# Side-chain requirements of a minibinder against Spt5

The binding site on transcription elongation factor Spt5 from *Methanocaldococcus jannaschii* poses a mixed chemical problem. An exposed strand edge offers backbone hydrogen bonds, while the surrounding surface intersperses nonpolar side chains with charged ones. A binder must cover the former without stripping water from charges it cannot compensate.

Target sequence: MIFAVRTMVGQEKNIAGLMASRAEKEQLDVYSILASESLKGYVLVEAETKGDVEELIKGMPRVRGIVPGTIAIEEIEPLLTPKKIIENIEKGDVVEIIAGPFKGERAKVIRVDKHKEEVTLELENAAVPIPITLPVEGVKIVSKHKD

Starting sequence of the 72-residue minibinder: PPPFRPLLYNLFQIAKSDDPDVVESAIEGLYRYGRFFGLEEEVAAISFEEFRERYGENPDINLYFPNPAYLN

All structures and effects on binding described here are computational predictions, not measurements. Each variant is compared with the baseline, the best design up to that point.

## 1. L7H

Leu7, in the binder's first helix, rests against target Ile2 and Ile73, and its backbone hydrogen-bonds to target Glu46. For the L7H variant, predicted affinity falls sharply relative to the baseline. The binder can no longer be placed reliably, probably because a polar imidazole is a poor partner for the isoleucines. Leu7 stays.

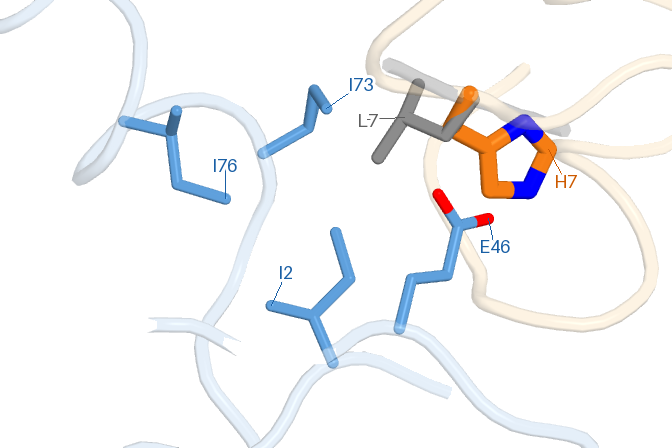
L7H near target Ile2, Glu46, Ile73 and Ile76, with the old side chain gray, the new one orange and target residues blue. The close-ups each come from a single predicted structure, whose polar contacts are dashed; the text counts only contacts that most of the models share.

## 2. F12M+R54K

Binder Phe12, in the first helix, has no consistent target contact, while Arg54, in the fourth, touches target Thr81. Incorporating F12M+R54K is expected to boost affinity. Met12 likewise lacks a steady partner and Lys54 still meets Thr81, although binder Tyr33 gains a hydrogen bond to target Glu46. The local contacts do not explain the gain, and neither substitution can be credited alone. Both enter the baseline.

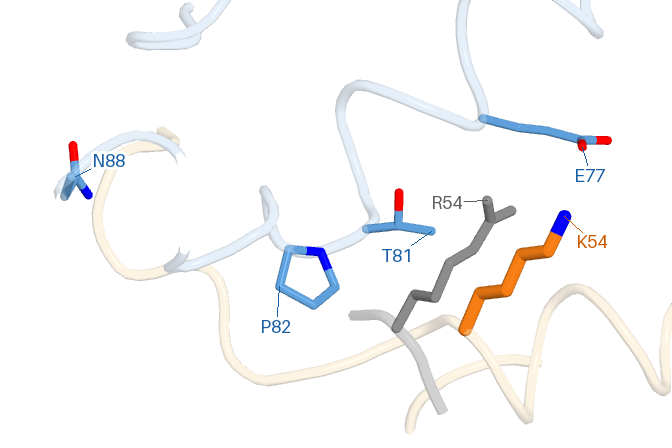
R54K with target Glu77, Thr81, Pro82 and Asn88.

## 3. Y55V+N62E

Tyr55, in the binder's fourth helix, contacts target Leu80. Asn62, on the binder's strand, lies against target Lys13 and pairs backbone to backbone with target Ala35. In this binder, Y55V+N62E boosts modelled binding.

Val55 touches target Glu77 as well as Leu80, and Glu62 preserves the asparagine's contacts. The smaller valine may let the helix settle closer, and the carboxylate may benefit from the nearby lysine, but these effects are not separated. Both substitutions are carried forward.

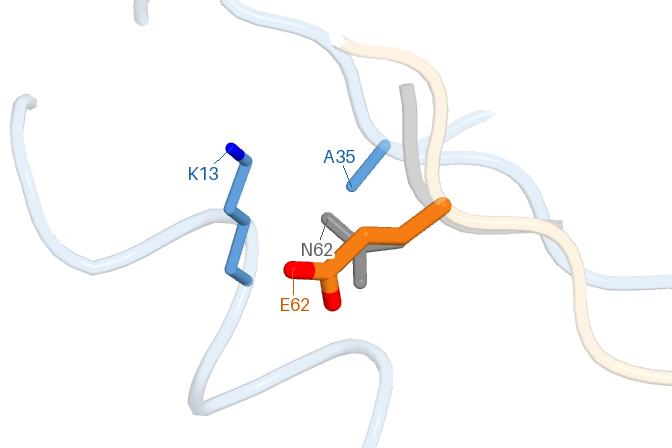
N62E with target Lys13 and Ala35.

## 4. E57K

Binder Glu57, also in the fourth helix, only grazes target Pro82. For the E57K variant, computed affinity rises. Lys57 is just as peripheral, so direct contacts offer no explanation, though longer-range electrostatics may contribute. Lys57 joins the baseline.

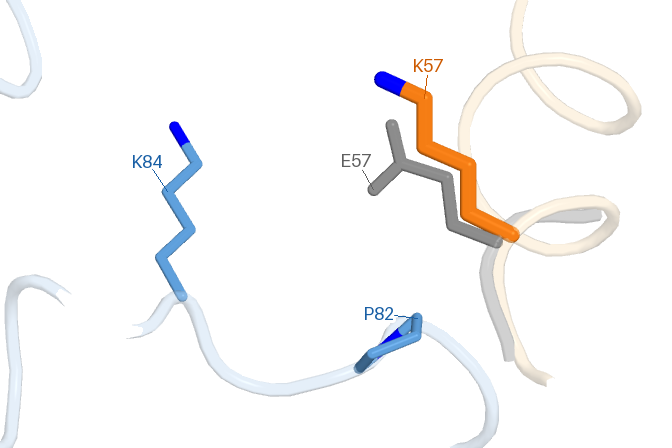
E57K with target Pro82 and Lys84.

## 5. V55Y+D60R

Binder Val55 contacts target Glu77 and Leu80. Asp60, in the loop before the binder's strand, forms a salt bridge with target Lys13 and hydrogen bonds with target Ser36 and Glu37, despite sharing the latter's charge. Incorporating V55Y+D60R is predicted to reduce affinity greatly.

Arg60 forms a salt bridge with Glu37 but gives up Lys13, and Tyr55 touches only Leu80. The lost lysine pairing, the restored aromatic bulk or both may outweigh the new bridge. Neither substitution is kept.

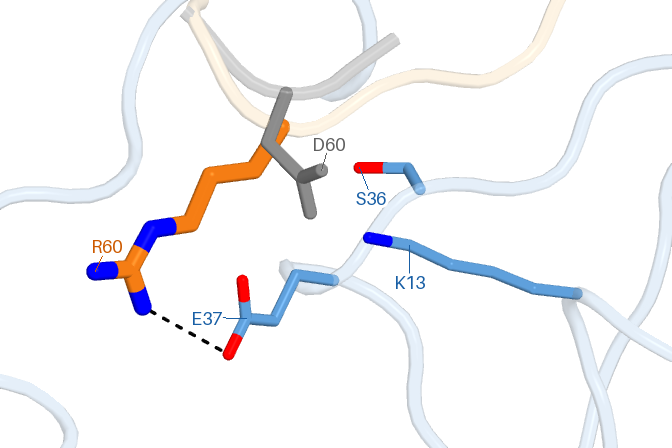
D60R with target Lys13, Ser36 and Glu37.

## 6. K54R+V55L

In the current baseline, binder Lys54 touches target Thr81 and forms a salt bridge with target Glu77, while Val55 meets target Glu77 and Leu80. Here K54R+V55L reduces predicted binding. Arg54 keeps the bridge but leaves Thr81, and Leu55 retains only Leu80. This suggests that the helix face fits less well with larger side chains, even of similar chemistry. The baseline stands.

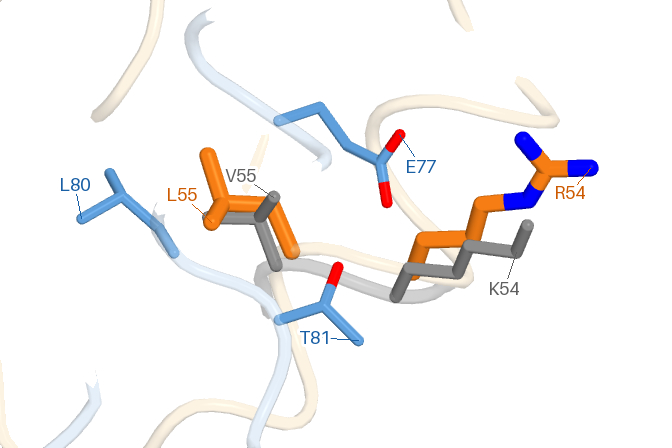
K54R+V55L with target Glu77, Leu80 and Thr81.

## 7. L7Y+F51H

Binder Leu7 now lies against target Ile2, and Phe51, in the fourth helix, against target Ile76 and Glu77. For the L7Y+F51H variant, modelled affinity falls. Tyr7 reaches target Ile2 and Ile73 and keeps its backbone bond to target Glu46, whereas His51 exchanges the phenylalanine's packing for a backbone hydrogen bond to Glu77. Lost nonpolar contact at position 51 is a plausible cause, although tyrosine may also carry a cost. Both are set aside.

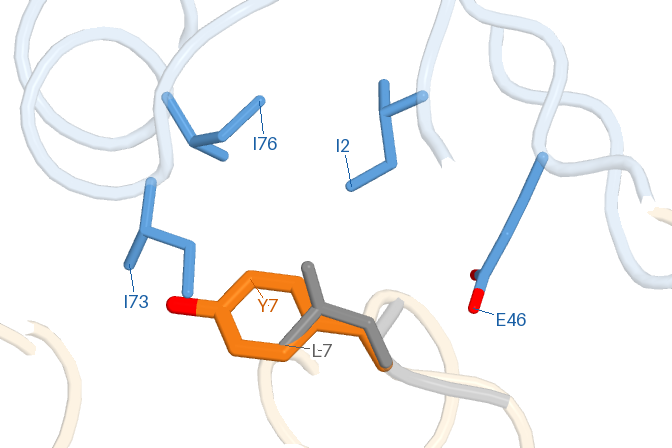
L7Y with target Ile2, Glu46, Ile73 and Ile76.

## 8. E62Q+Y70K

Binder Glu62 adjoins target Lys13 and Ala35. Tyr70, in the binder's terminal loop, hydrogen-bonds to target Asp29 and leans on target Tyr31. Incorporating E62Q+Y70K is expected to reduce affinity.

Gln62 keeps the same contacts, while Lys70 forms a salt bridge with Asp29 and reaches target Gln27. These additions may not repay the loss of an aromatic ring or of negative charge near Lys13. The baseline is unchanged.

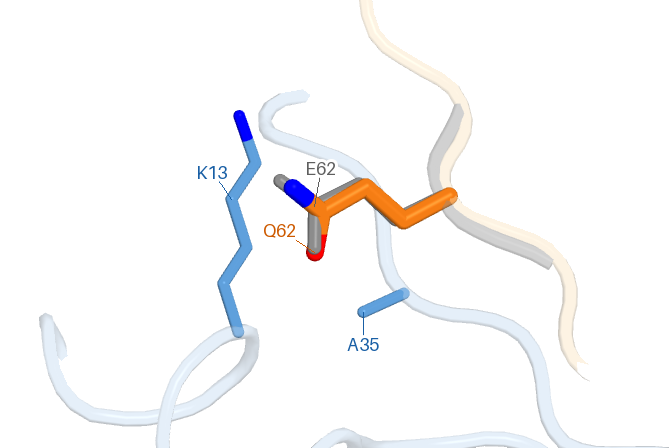
E62Q with target Lys13 and Ala35.

## 9. L7N+K54Y

Binder Leu7 covers target Ile2, and binder Lys54 engages target Glu77 and Thr81. In this binder, L7N+K54Y severely reduces computed binding. No dependable arrangement of the complex emerges, and the variant is dropped. The resemblance to L7H points to the polar residue at position 7, though removing the lysine's charge may contribute.

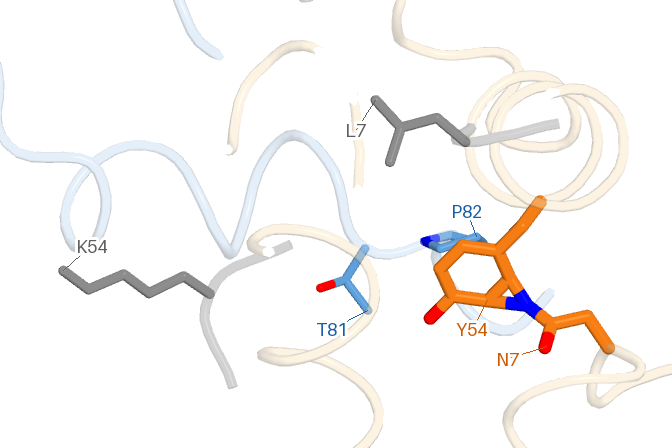
L7N+K54Y with target Thr81 and Pro82, the old binder superimposed on the new pose.

## 10. F51H+L63I

Binder Phe51 sits against target Ile76 and Glu77, and Leu63, on the binder's strand, against target Leu34. For the F51H+L63I variant, predicted affinity falls steeply. His51 hydrogen-bonds to Glu77 but leaves Ile76, while Ile63 still meets Leu34. Both variants containing His51 fare poorly, which suggests a preference for phenylalanine, although neither isolates it. Phe51 and Leu63 remain.

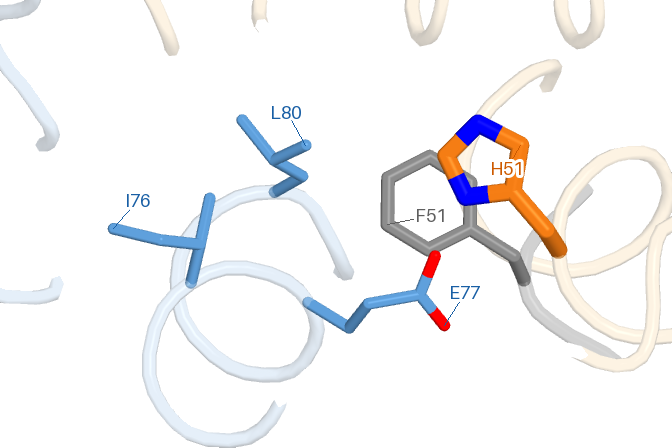
F51H with target Ile76, Glu77 and Leu80.

## 11. Y64L

Tyr64, on the binder's strand, lies across Ala16, Gly17 and Ala20 of a target helix and pairs with the backbone of target Ile33. Incorporating Y64L is not expected to alter affinity appreciably. Leu64 loses Gly17 but preserves the alanine contacts and backbone pairing, so the ring appears dispensable. The baseline retains Tyr64.

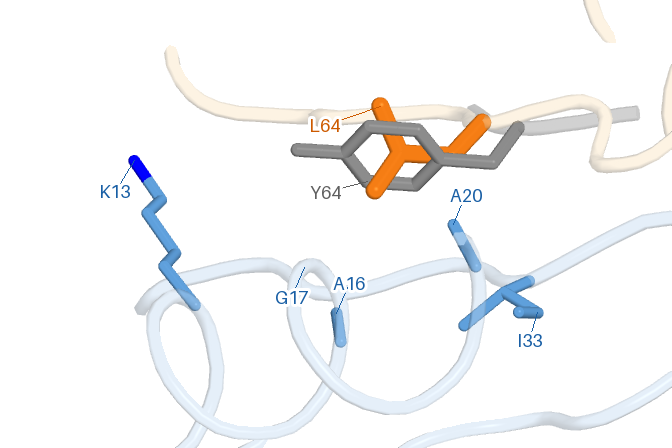
Y64L with target Lys13, Ala16, Gly17, Ala20 and Ile33.

## 12. F65L+P66Q

In the loop after the binder's strand, Phe65 touches target Ser32, and Pro66 touches target Ala23, Glu24 and Ile33. Together, F65L+P66Q leave modelled binding about the same. Leu65 makes only glancing contact, while Gln66 hydrogen-bonds to the target backbone at Ala23, Glu24 and Tyr31. New polar bonds may offset the lost packing. Neither substitution is adopted.

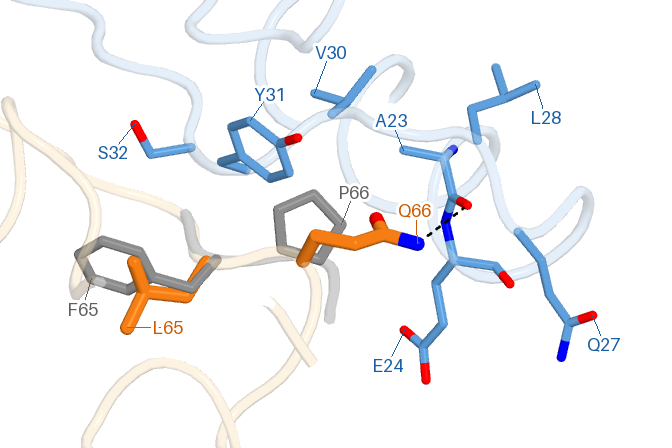
F65L+P66Q with target Ala23, Glu24, Gln27, Leu28, Val30, Tyr31 and Ser32.

## 13. P2W+E62I

Pro2, near the binder's amino terminus, contacts target Tyr31, and binder Glu62 contacts target Lys13 and Ala35. For the P2W+E62I variant, computed affinity falls. Both new residues keep these partners, but binder Asp60 loses its salt bridge to Lys13 and its bond to target Ser36. Disturbance of this polar cluster may be responsible, though an effect of Trp2 cannot be excluded. The baseline stands.

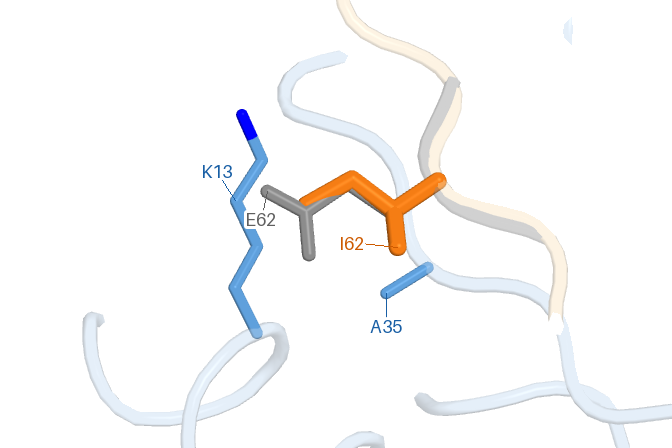
E62I with target Lys13 and Ala35.

## 14. K54Y+Y64M

Binder Lys54 engages target Glu77 and Thr81, while binder Tyr64 covers target Ala16, Gly17 and Ala20. Incorporating K54Y+Y64M is predicted to reduce affinity. Met64 covers the same helical patch, but Tyr54 retains only Thr81. Since position 64 tolerates leucine, the lost interaction with Glu77 is the likelier cause. Neither substitution is kept.

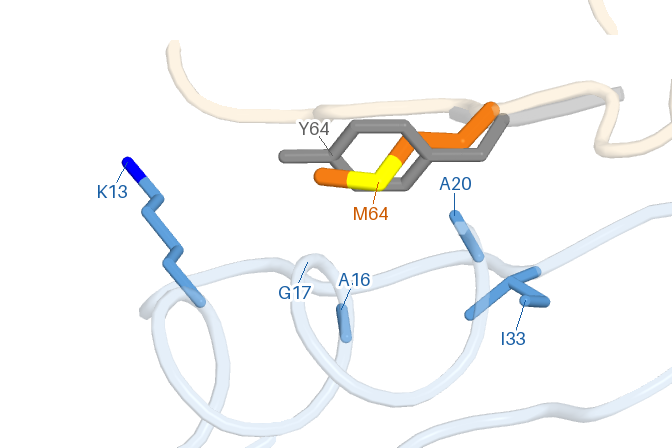
Y64M with target Lys13, Ala16, Gly17, Ala20 and Ile33.

## 15. E50S

Glu50, in the binder's fourth helix, places a negative charge close to target Glu77. In this binder, E50S leaves predicted binding essentially unaltered. Ser50 scarcely reaches Glu77, and binder Leu8 and Leu11 lose contact with target Ile76. The repulsion may be weak, or its relief may be offset by looser packing. Glu50 stays.

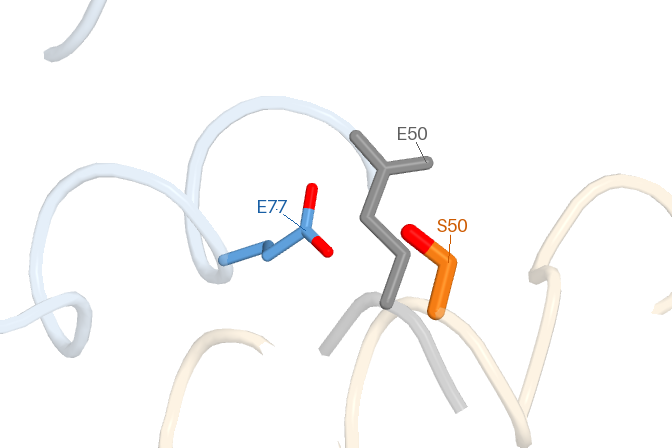
E50S with target Glu77.

## The resulting design and the preferences of the site

The best design overall is variant 4, which carries F12M+R54K+Y55V+E57K+N62E. Its interface is modelled with confidence, and its predicted binding is far better than that of the start.

Final sequence: PPPFRPLLYNLMQIAKSDDPDVVESAIEGLYRYGRFFGLEEEVAAISFEEFREKVGKNPDIELYFPNPAYLN

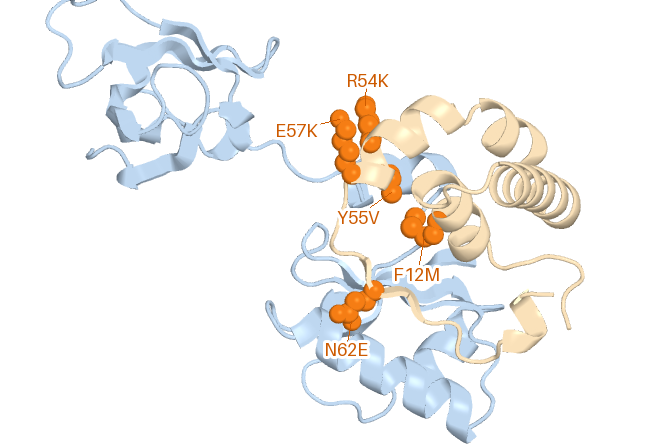
The whole final complex, with the target pale blue, the binder pale orange and side chains that differ from the start as orange spheres.

The predictions favor a nonpolar core in which binder Leu7, Leu8 and Phe51 cover target Ile2, Leu34 and Ile76. Histidine at position 7 is the clearest choice to avoid, and paired substitutions also argue against asparagine there and histidine at 51. Beside this core, the backbone of binder positions 62 and 64 pairs with the target's strand edge, and either tyrosine or leucine serves at 64.

Around these contacts, the predictions favor binder Asp60 and Glu62 near target Lys13, binder Lys54 opposite target Glu77, a compact valine at 55 and lysine over glutamate at 57. Of these preferences, only the last is tested alone. Variants that enlarge positions 54 or 55, or remove the acids near Lys13, are disfavored even when they add a salt bridge elsewhere, whereas binder positions 50, 65 and 66 appear to leave room for variation.